Student: The target is the scorpion alpha-toxin Cn12, from Centruroides noxius: RDGYPLASNGCKFGCSGLGENNPTCNHVCEKKAGSDYGYCYAWTCYCEHVAEGTVLWGDSGTGPCRS

The starting design is an antibody Fv: VH: EVQLVESGGGLVQPGGSLRLSCAASGFTFSDYNMNWVRQAPGKGLEWVGEIKSKPRGSTTHYAESVKGRFTISRDDSKNSLYLQMNSLKTEDTAVYYCARTERELTPRGYYYYYFDPWGQGTTVTVSS VL: DIVMTQTPLSLSVTPGQPASISCKSSQSLVYGDLPADLNWVLQKPGQSPQRLIYEGSKRFSGVPDRFSGSGSGTDFTLKISRVEAEDVGVYYCMQTRYLPTFGQGTKLEIK

Computed backbone of the complex, before any changes:
């Protein structure tokens, strides 16, 4: 799966900078999604090849963003 | 038992080449990122580079000090990791360790990454 | 590359006394609410390195509770509340926020 990982407050991880191969989003994707590739899309980190069982934005049972 | 065993170390002259091997056992080798780390005599640890797992395309990354001279490869059918060292310098003299990148998911929902296990090391001496 | 600077580089401690090792990174190892990407590693004499601390402060299983890690951002500290003879070796901080880099190491000896 691909998608947006969520912080502990239910919000997507913010980012800045252009597009693909974003080091910050790669790191976010490693730590939250067990993925080694991510990029900044619409000011939030998007991860590819997310580890099985990882919760992503839009999955059922996720609460609203509380920030 | 999870084990990593390095081999191929030896004495080589500056400008020479050497190929190190790391034999893996006790785990599904192709599922793990692998690393080379070296330690010069009387010095600290220096990360040399990594090769990603087969599902991650086996892509490589290198420390600046070895980029362009060293090449990491893997043969998943032989459970083996390799380090090809070219254009060797006296500064490359070190014990070379292979190490597996392990990860665990914490109860807080974060992955943390660490090296486990490490091999016993193989010694490379670059001297005229 | 992220530079990791350890102080002191050598430490001689009377058994039972505390020890403290500082590690500074050239860039923050914390992003957002993610845990710090700082590990502590011990290399005992004649041995391969072994894991001690992850996320700047969390002990790996089997690590005695006299070891504690603290810090955030760029400044991290490893403390040993009461040094024992088995603690002899070289302690490294290692960051994994980017391509891994180690500190220079701190050699711990018993007086």
């Amino acid at each position: 799966r691909d998608g947006y990982p969520l912080a502990s407050n239910g919000c997507k991880f913010g980012c800045s900078g252009l597009g693909e191969n974003n080091p910050t989003c790669n790191h976010v994707c490693e730590k939250k999604a067990g993925s080694d590739y991510g990029y900044c899309y619409a000011w939030t980190c998007y991860c590819e090849h997310v580890a099985e069982g990882t919760v992503l934005w839009g999955d059922s049972g996720t609460g609203p963003c509380r920030s | 038992e999870v084990q990593l065993v390095e081999s191929g170390g030896g004495l080589v002259q500056p400008g020479g080449s050497l190929r190190l091997s790391c034999a893996a056992s006790g785990f599904t080798f192709s599922d793990y990122n692998m690393n080379w780390v070296r330690q010069a005599p009387g010095k600290g640890l220096e990360w040399v580079g990594e090769i990603k797992s087969k599902p991650r395309g086996s892509t490589t990354h290198y420390a600046e000090s070895v980029k362009g001279r060293f090449t990491i490869s893997r043969d998943d059918s032989k459970n083996s990791l390799y380090l090809q060292m070219n254009s060797l310098k006296t500064e490359d003299t070190a014990v070379y360790y292979c190490a597996r990148t392990e990860r665990e998911l914490t109860p807080r929902g974060y992955y943390y990454y660490y090296f486990d296990p490490w091999g016993q090391g193989t010694t490379v001496t670059v001297s005229s | 590359d992220i530079v990791m600077t350890q102080t002191p580089l050598s430490l001689s401690v009377t058994p039972g006394q505390p020890a403290s090792i500082s590690c500074k990174s050239s860039q923050s190892l914390v992003y957002g609410d993610l845990p710090a990407d700082l590990n502590w590693v011990l290399q005992k004499p004649g041995q391969s390195p072994q894991r001690l601390i992850y996320e700047g402060s969390k002990r790996f299983s089997g690590v005695p509770d006299r070891f504690s890690g603290s810090g955030s951002g760029t400044d991290f500290t490893l403390k040993i509340s009461r040094v024992e003879a088995e603690d002899v070796g070289v302690y490294y901080c290692m960051q994994t926020r980017y391509l891994p880099t180690f500190g220079q190491g701190t050699k711990l000896e018993i007086k």

How does it sit?

Tutor: Every structure and outcome here is computed, not measured. H: and L: mark the antibody's heavy and light chains, numbered sequentially; unprefixed residues are the toxin's.

The antibody gathers around the toxin's helix. In CDR-H3, H:Tyr111 lies across Lys31 through Gly34, with H:Tyr110 against Lys32 and H:Tyr113 against Glu30. In CDR-L1, L:Tyr31 and L:Leu34 cover a patch including Phe13, Thr24 and Val28, while L:Asp37 pairs with Lys31. From CDR-H2, H:Lys52 and H:Arg56 reach Asp36.

Student: What does H:glycine 109 to tyrosine do?

Tutor: It is predicted to be harmless but no help, so the start remains the baseline. Glycine's backbone hydrogen bond to Lys32 disappears, and the tyrosine only grazes Lys31 and Lys32. Elsewhere, a salt bridge forms at Glu30 as another breaks at Asp36.

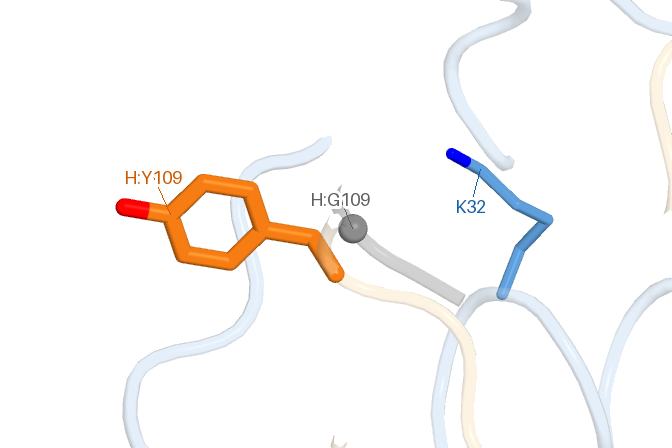
H:glycine 109 to tyrosine beside Lys32, with the old residue gray, the new orange and the toxin blue. In every panel, a dashed line is a polar contact in that particular model; only those that persist from model to model count as bonds in the text.

Student: And H:tyrosine 110 to glutamine?

Tutor: That is a predicted loss. The ring rests against Lys32, whereas the glutamine candidate cannot be placed reliably. A broad ring probably suits lysine's hydrocarbon stem better than an amide does.

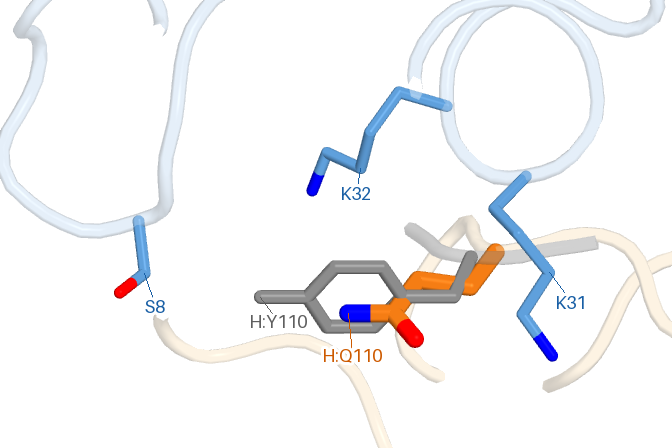
H:tyrosine 110 to glutamine, with Ser8, Lys31 and Lys32.

Student: What about H:tyrosine 110 to asparagine with H:tyrosine 111 to isoleucine?

Tutor: The calculation strongly disfavors it. The tyrosines cover the helix end, where the backbone of H:Tyr111 hydrogen-bonds to Lys31. Without them no trustworthy arrangement emerges, perhaps for lack of aromatic surface, though neither edit can be blamed separately.

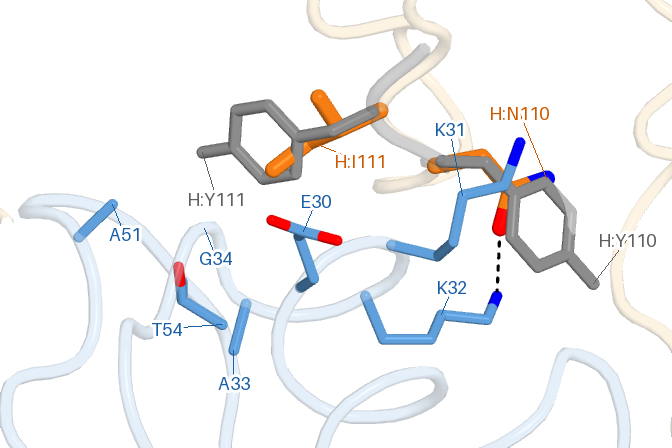
H:tyrosine 110 to asparagine and H:tyrosine 111 to isoleucine, with Glu30 through Gly34.

Student: How about L:tyrosine 31 to serine with L:aspartate 37 to asparagine?

Tutor: This candidate comes out far behind in the prediction. Serine lacks the ring that covers Thr24 and Val28, and asparagine lacks the charge that pairs with Lys31. Either could matter; the new contacts are too uncertain to read.

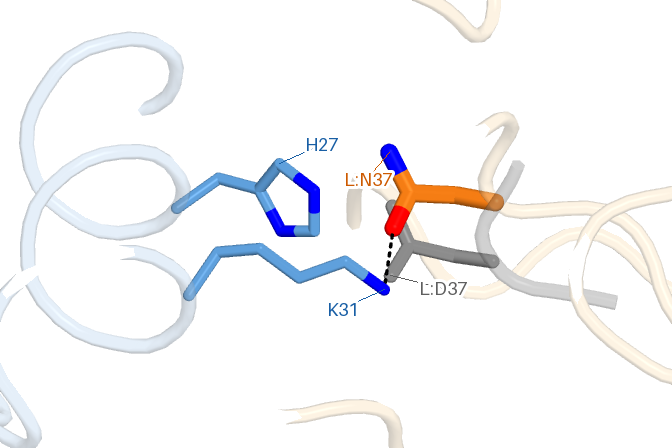
L:aspartate 37 to asparagine, with His27 and Lys31.

Student: What happens with L:leucine 34 to methionine?

Tutor: It brings a predicted gain and enters the baseline. Methionine keeps leucine's contacts with Phe13, Val28 and Lys31, giving up Lys32. Its flexible, nonpolar chain may fit this patch more comfortably. Farther away, H:Lys52 gains a salt bridge to Glu30.

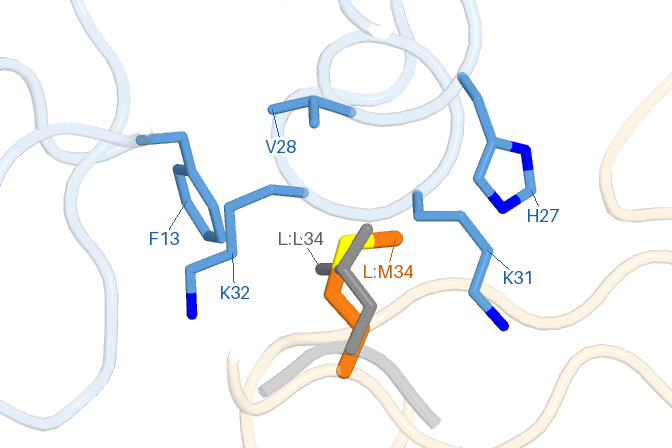
L:leucine 34 to methionine, with Phe13, Val28, Lys31 and Lys32.

Student: And L:aspartate 33 to threonine with L:tyrosine 98 to asparagine?

Tutor: The prediction is about level, and the baseline stays. Aspartate's hydrogen bonds to Ser8 and tyrosine's contact with Pro23 vanish, and neither replacement holds onto the toxin. Those contacts may be dispensable, or offset by new heavy-chain ones.

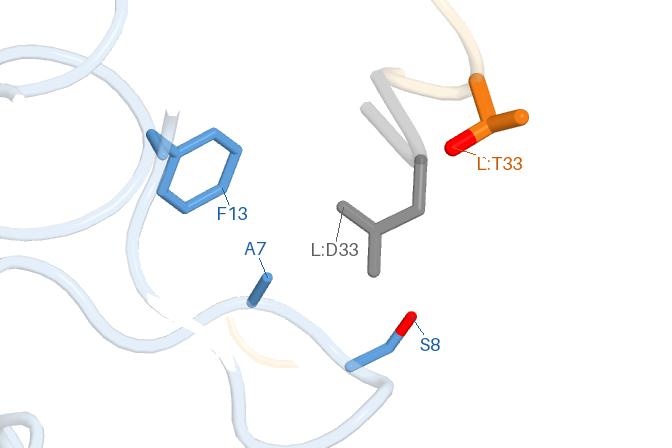
L:aspartate 33 to threonine, with Ala7, Ser8 and Phe13.

Student: What of H:proline 55 to arginine with H:arginine 108 to serine?

Tutor: The pair is predicted to be helpful, and both are kept. Proline has no lasting contact, while H:Arg55 brushes Asp36 and His49; position 108 gives up a faint touch on Lys32. Extra positive charge near Asp36 may help, but such light contacts explain little, and the credit cannot be divided.

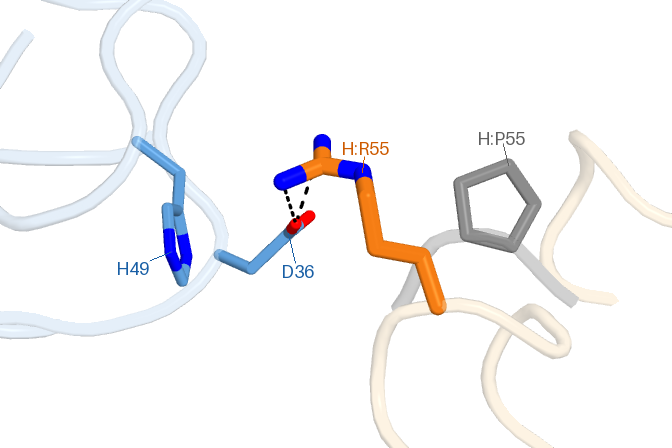
H:proline 55 to arginine, with Asp36 and His49.

Student: Suppose a candidate combines L:tyrosine 31 to phenylalanine, L:glycine 32 to tyrosine, L:glycine 56 to alanine and L:threonine 96 to tyrosine?

Tutor: It comes out ahead in the prediction and becomes the baseline. L:Phe31 retains Thr24 and Val28 and adds His27. Where glycine offered no stable contact, L:Tyr32 covers Phe13, Thr24 and Val28 and takes over position 31's hydrogen bond to the Gly14 backbone. L:Tyr96 hydrogen-bonds to Lys31, where threonine only skimmed His27. Position 56 stays off the interface. Fuller aromatic coverage plausibly helps, though no edit is isolated.

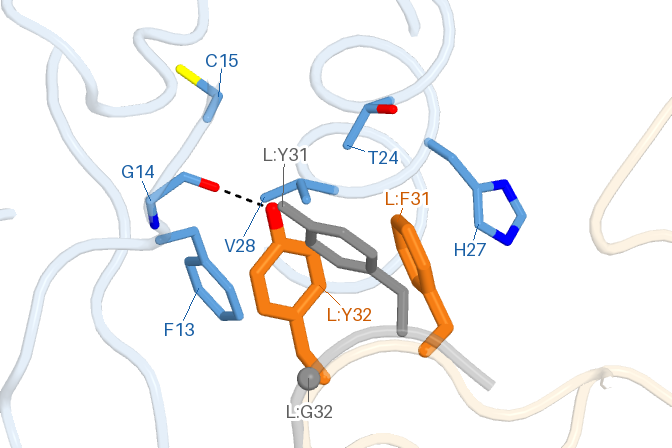
L:tyrosine 31 to phenylalanine and L:glycine 32 to tyrosine, with Phe13, Gly14, Thr24, His27 and Val28.

Student: What about H:tyrosine 111 to glutamine with H:tyrosine 113 to asparagine?

Tutor: That is expected to hurt badly. The rings span Glu30 through Gly34, and H:Tyr113 hydrogen-bonds to the Glu30 backbone. The smaller amides probably cannot replace that surface, and their placement is unresolved.

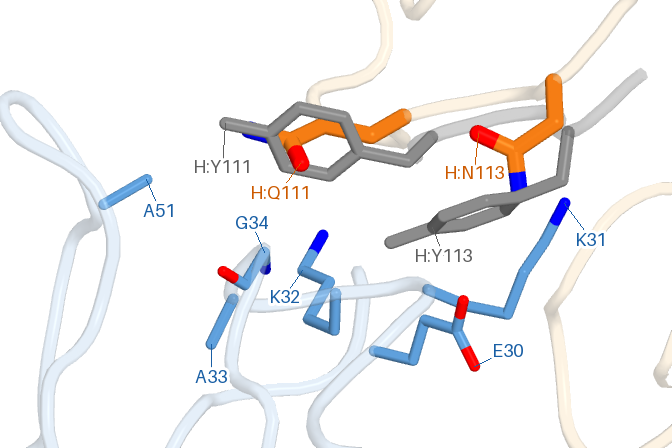
H:tyrosine 111 to glutamine and H:tyrosine 113 to asparagine, with Glu30 through Gly34.

Student: And L:phenylalanine 31 to tyrosine with L:tyrosine 96 to asparagine?

Tutor: Together they give a predicted loss. Position 31 regains its bond to Gly14 but leaves His27, and neighboring L:Tyr32 loses Thr24. Asparagine seems too short to keep the bond to Lys31. Either edit could be responsible.

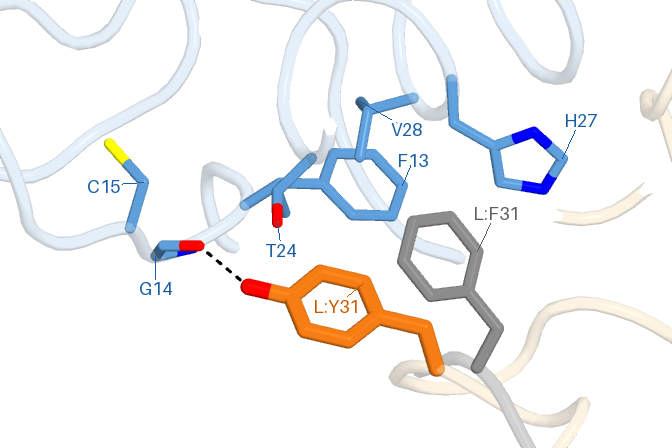
L:phenylalanine 31 to tyrosine, with Gly14, Thr24, His27 and Val28.

Student: How does L:arginine 97 to lysine fare?

Tutor: It is neutral in the calculation and is not adopted. Arginine's packing against His27 gives way to a hydrogen bond from lysine's backbone. New bonds between H:Arg55 and His49 may balance the salt bridges lost at Asp36.

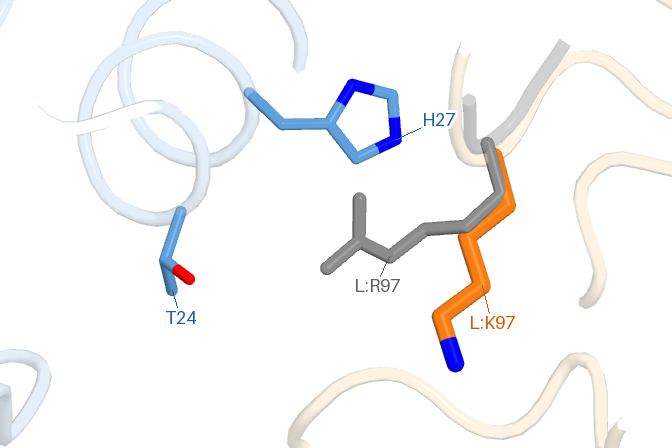
L:arginine 97 to lysine, with Thr24 and His27.

Student: What about H:arginine 56 to lysine with L:phenylalanine 31 to leucine?

Tutor: They are predicted to be harmless, without displacing the baseline. Lysine still touches Asp36, though the salt bridges there go. Leucine keeps Thr24 and His27 but not Val28, suggesting that another nonpolar side chain can serve here.

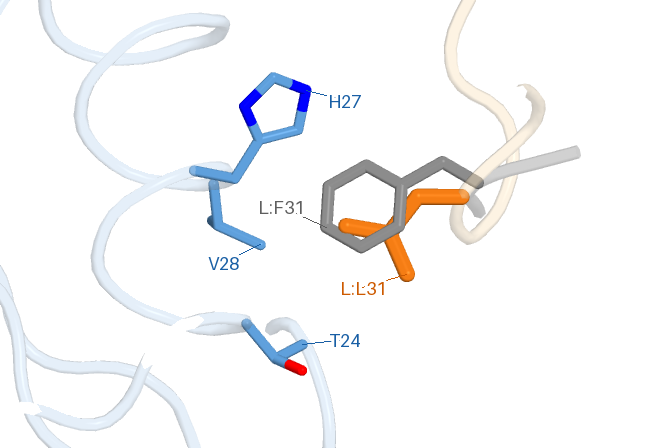
L:phenylalanine 31 to leucine, with Thr24, His27 and Val28.

Student: And H:arginine 55 to isoleucine?

Tutor: The predicted loss is large. Isoleucine actually lies against His49, which arginine hardly reaches, so local packing does not explain it. Losing charge or reshaping the loop might shift the antibody: H:Gly109 and H:Tyr111 both lose contacts with Lys32.

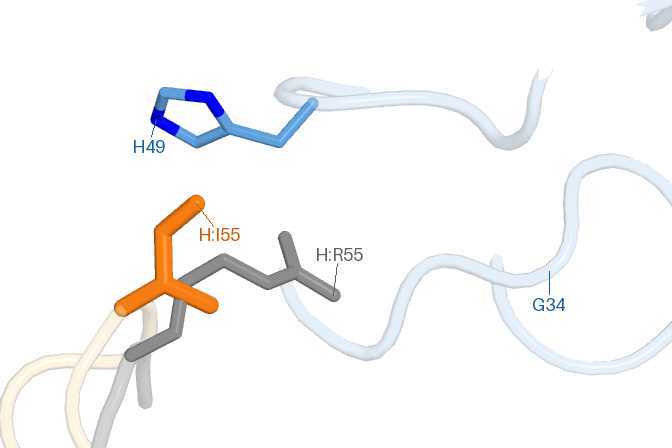
H:arginine 55 to isoleucine, with Gly34 and His49.

Student: What does H:tyrosine 111 to leucine do?

Tutor: It is predicted to be very harmful. Tyrosine's hold on Lys31 through Gly34 gives way to an uncertain placement. Hydrophobicity alone appears insufficient; the helix end may need a flat ring.

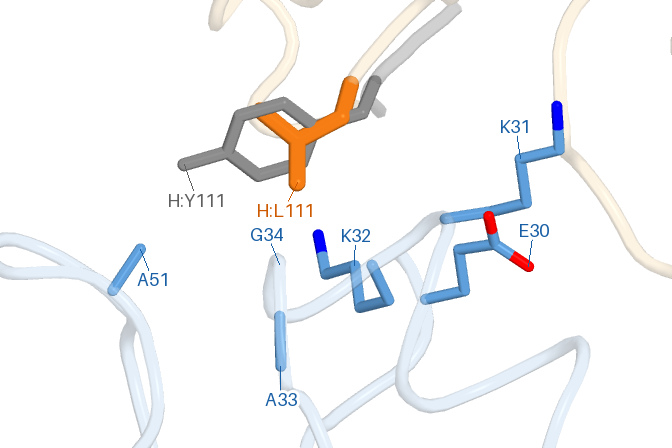
H:tyrosine 111 to leucine, with Glu30 through Gly34 and Ala51.

Student: How about H:arginine 56 to lysine with L:arginine 97 to tyrosine?

Tutor: This candidate is disfavored by the calculation. Lysine stays against Asp36 without the salt bridge, and tyrosine meets His27 as arginine does. The same lysine was tolerated earlier, which casts suspicion on the tyrosine, but its partner edit differed then.

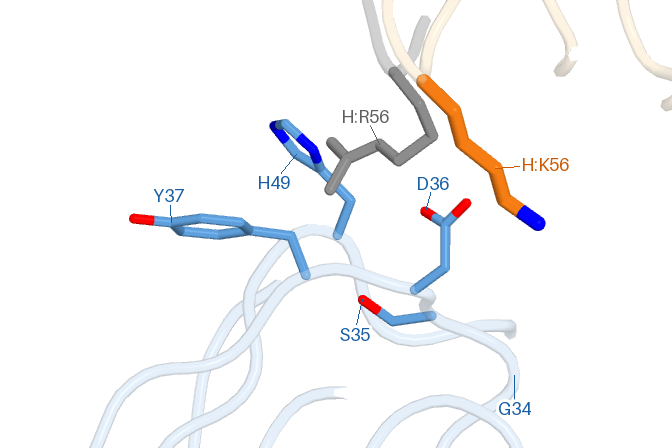
H:arginine 56 to lysine, with Gly34, Asp36 and His49.

Student: And H:tyrosine 111 to phenylalanine?

Tutor: It comes out behind in the prediction, though by less than leucine. The ring preserves tyrosine's contacts and adds Ala51, while H:Lys52 loses its salt bridge to Asp36. The hydroxyl seems to matter, but the local contacts do not show why.

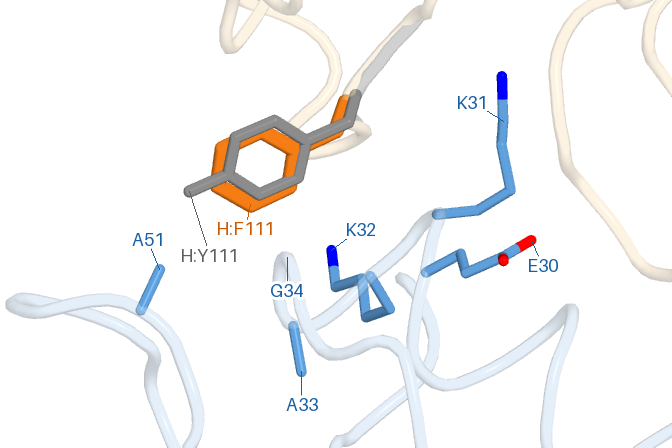
H:tyrosine 111 to phenylalanine, with Glu30 through Gly34 and Ala51.

Student: Which design is best overall?

Tutor: The baseline carrying H:Arg55, H:Ser108, L:Phe31, L:Tyr32, L:Met34, L:Ala56 and L:Tyr96. It shows a large predicted gain over the start, with moderate confidence in the modelled interface.

Its sequence is: VH: EVQLVESGGGLVQPGGSLRLSCAASGFTFSDYNMNWVRQAPGKGLEWVGEIKSKRRGSTTHYAESVKGRFTISRDDSKNSLYLQMNSLKTEDTAVYYCARTERELTPSGYYYYYFDPWGQGTTVTVSS VL: DIVMTQTPLSLSVTPGQPASISCKSSQSLVFYDMPADLNWVLQKPGQSPQRLIYEASKRFSGVPDRFSGSGSGTDFTLKISRVEAEDVGVYYCMQYRYLPTFGQGTKLEIK

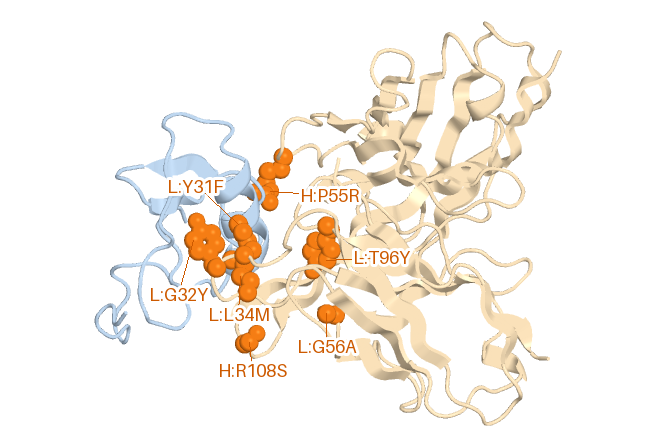
The final complex, with the toxin pale blue, the antibody pale orange and side chains that differ from the start as orange spheres.

Student: So what does this target want from a binder?

Tutor: The predictions favor aromatic cover at the helix end: tyrosine at H:111 above all, tyrosine at H:110, and probably at H:113, which is never edited alone. Over Phe13, Thr24, His27 and Val28, they favor methionine at L:34 and a nonpolar L:31 beside tyrosine at L:32. Lys31 is met by L:Asp37 and L:Tyr96. Apart from the methionine, these light-chain preferences rest on combined edits.

Near Glu30 and Asp36, the predictions favor a positively charged CDR-H2, with H:Lys52, H:Arg55 and a basic H:56. They leave some freedom at H:109, L:33 and L:98, and accept lysine at L:97. They argue against isoleucine at H:55, stripping the L:31 ring and L:37 charge together, and trading the contacting CDR-H3 tyrosines for amides or aliphatic side chains.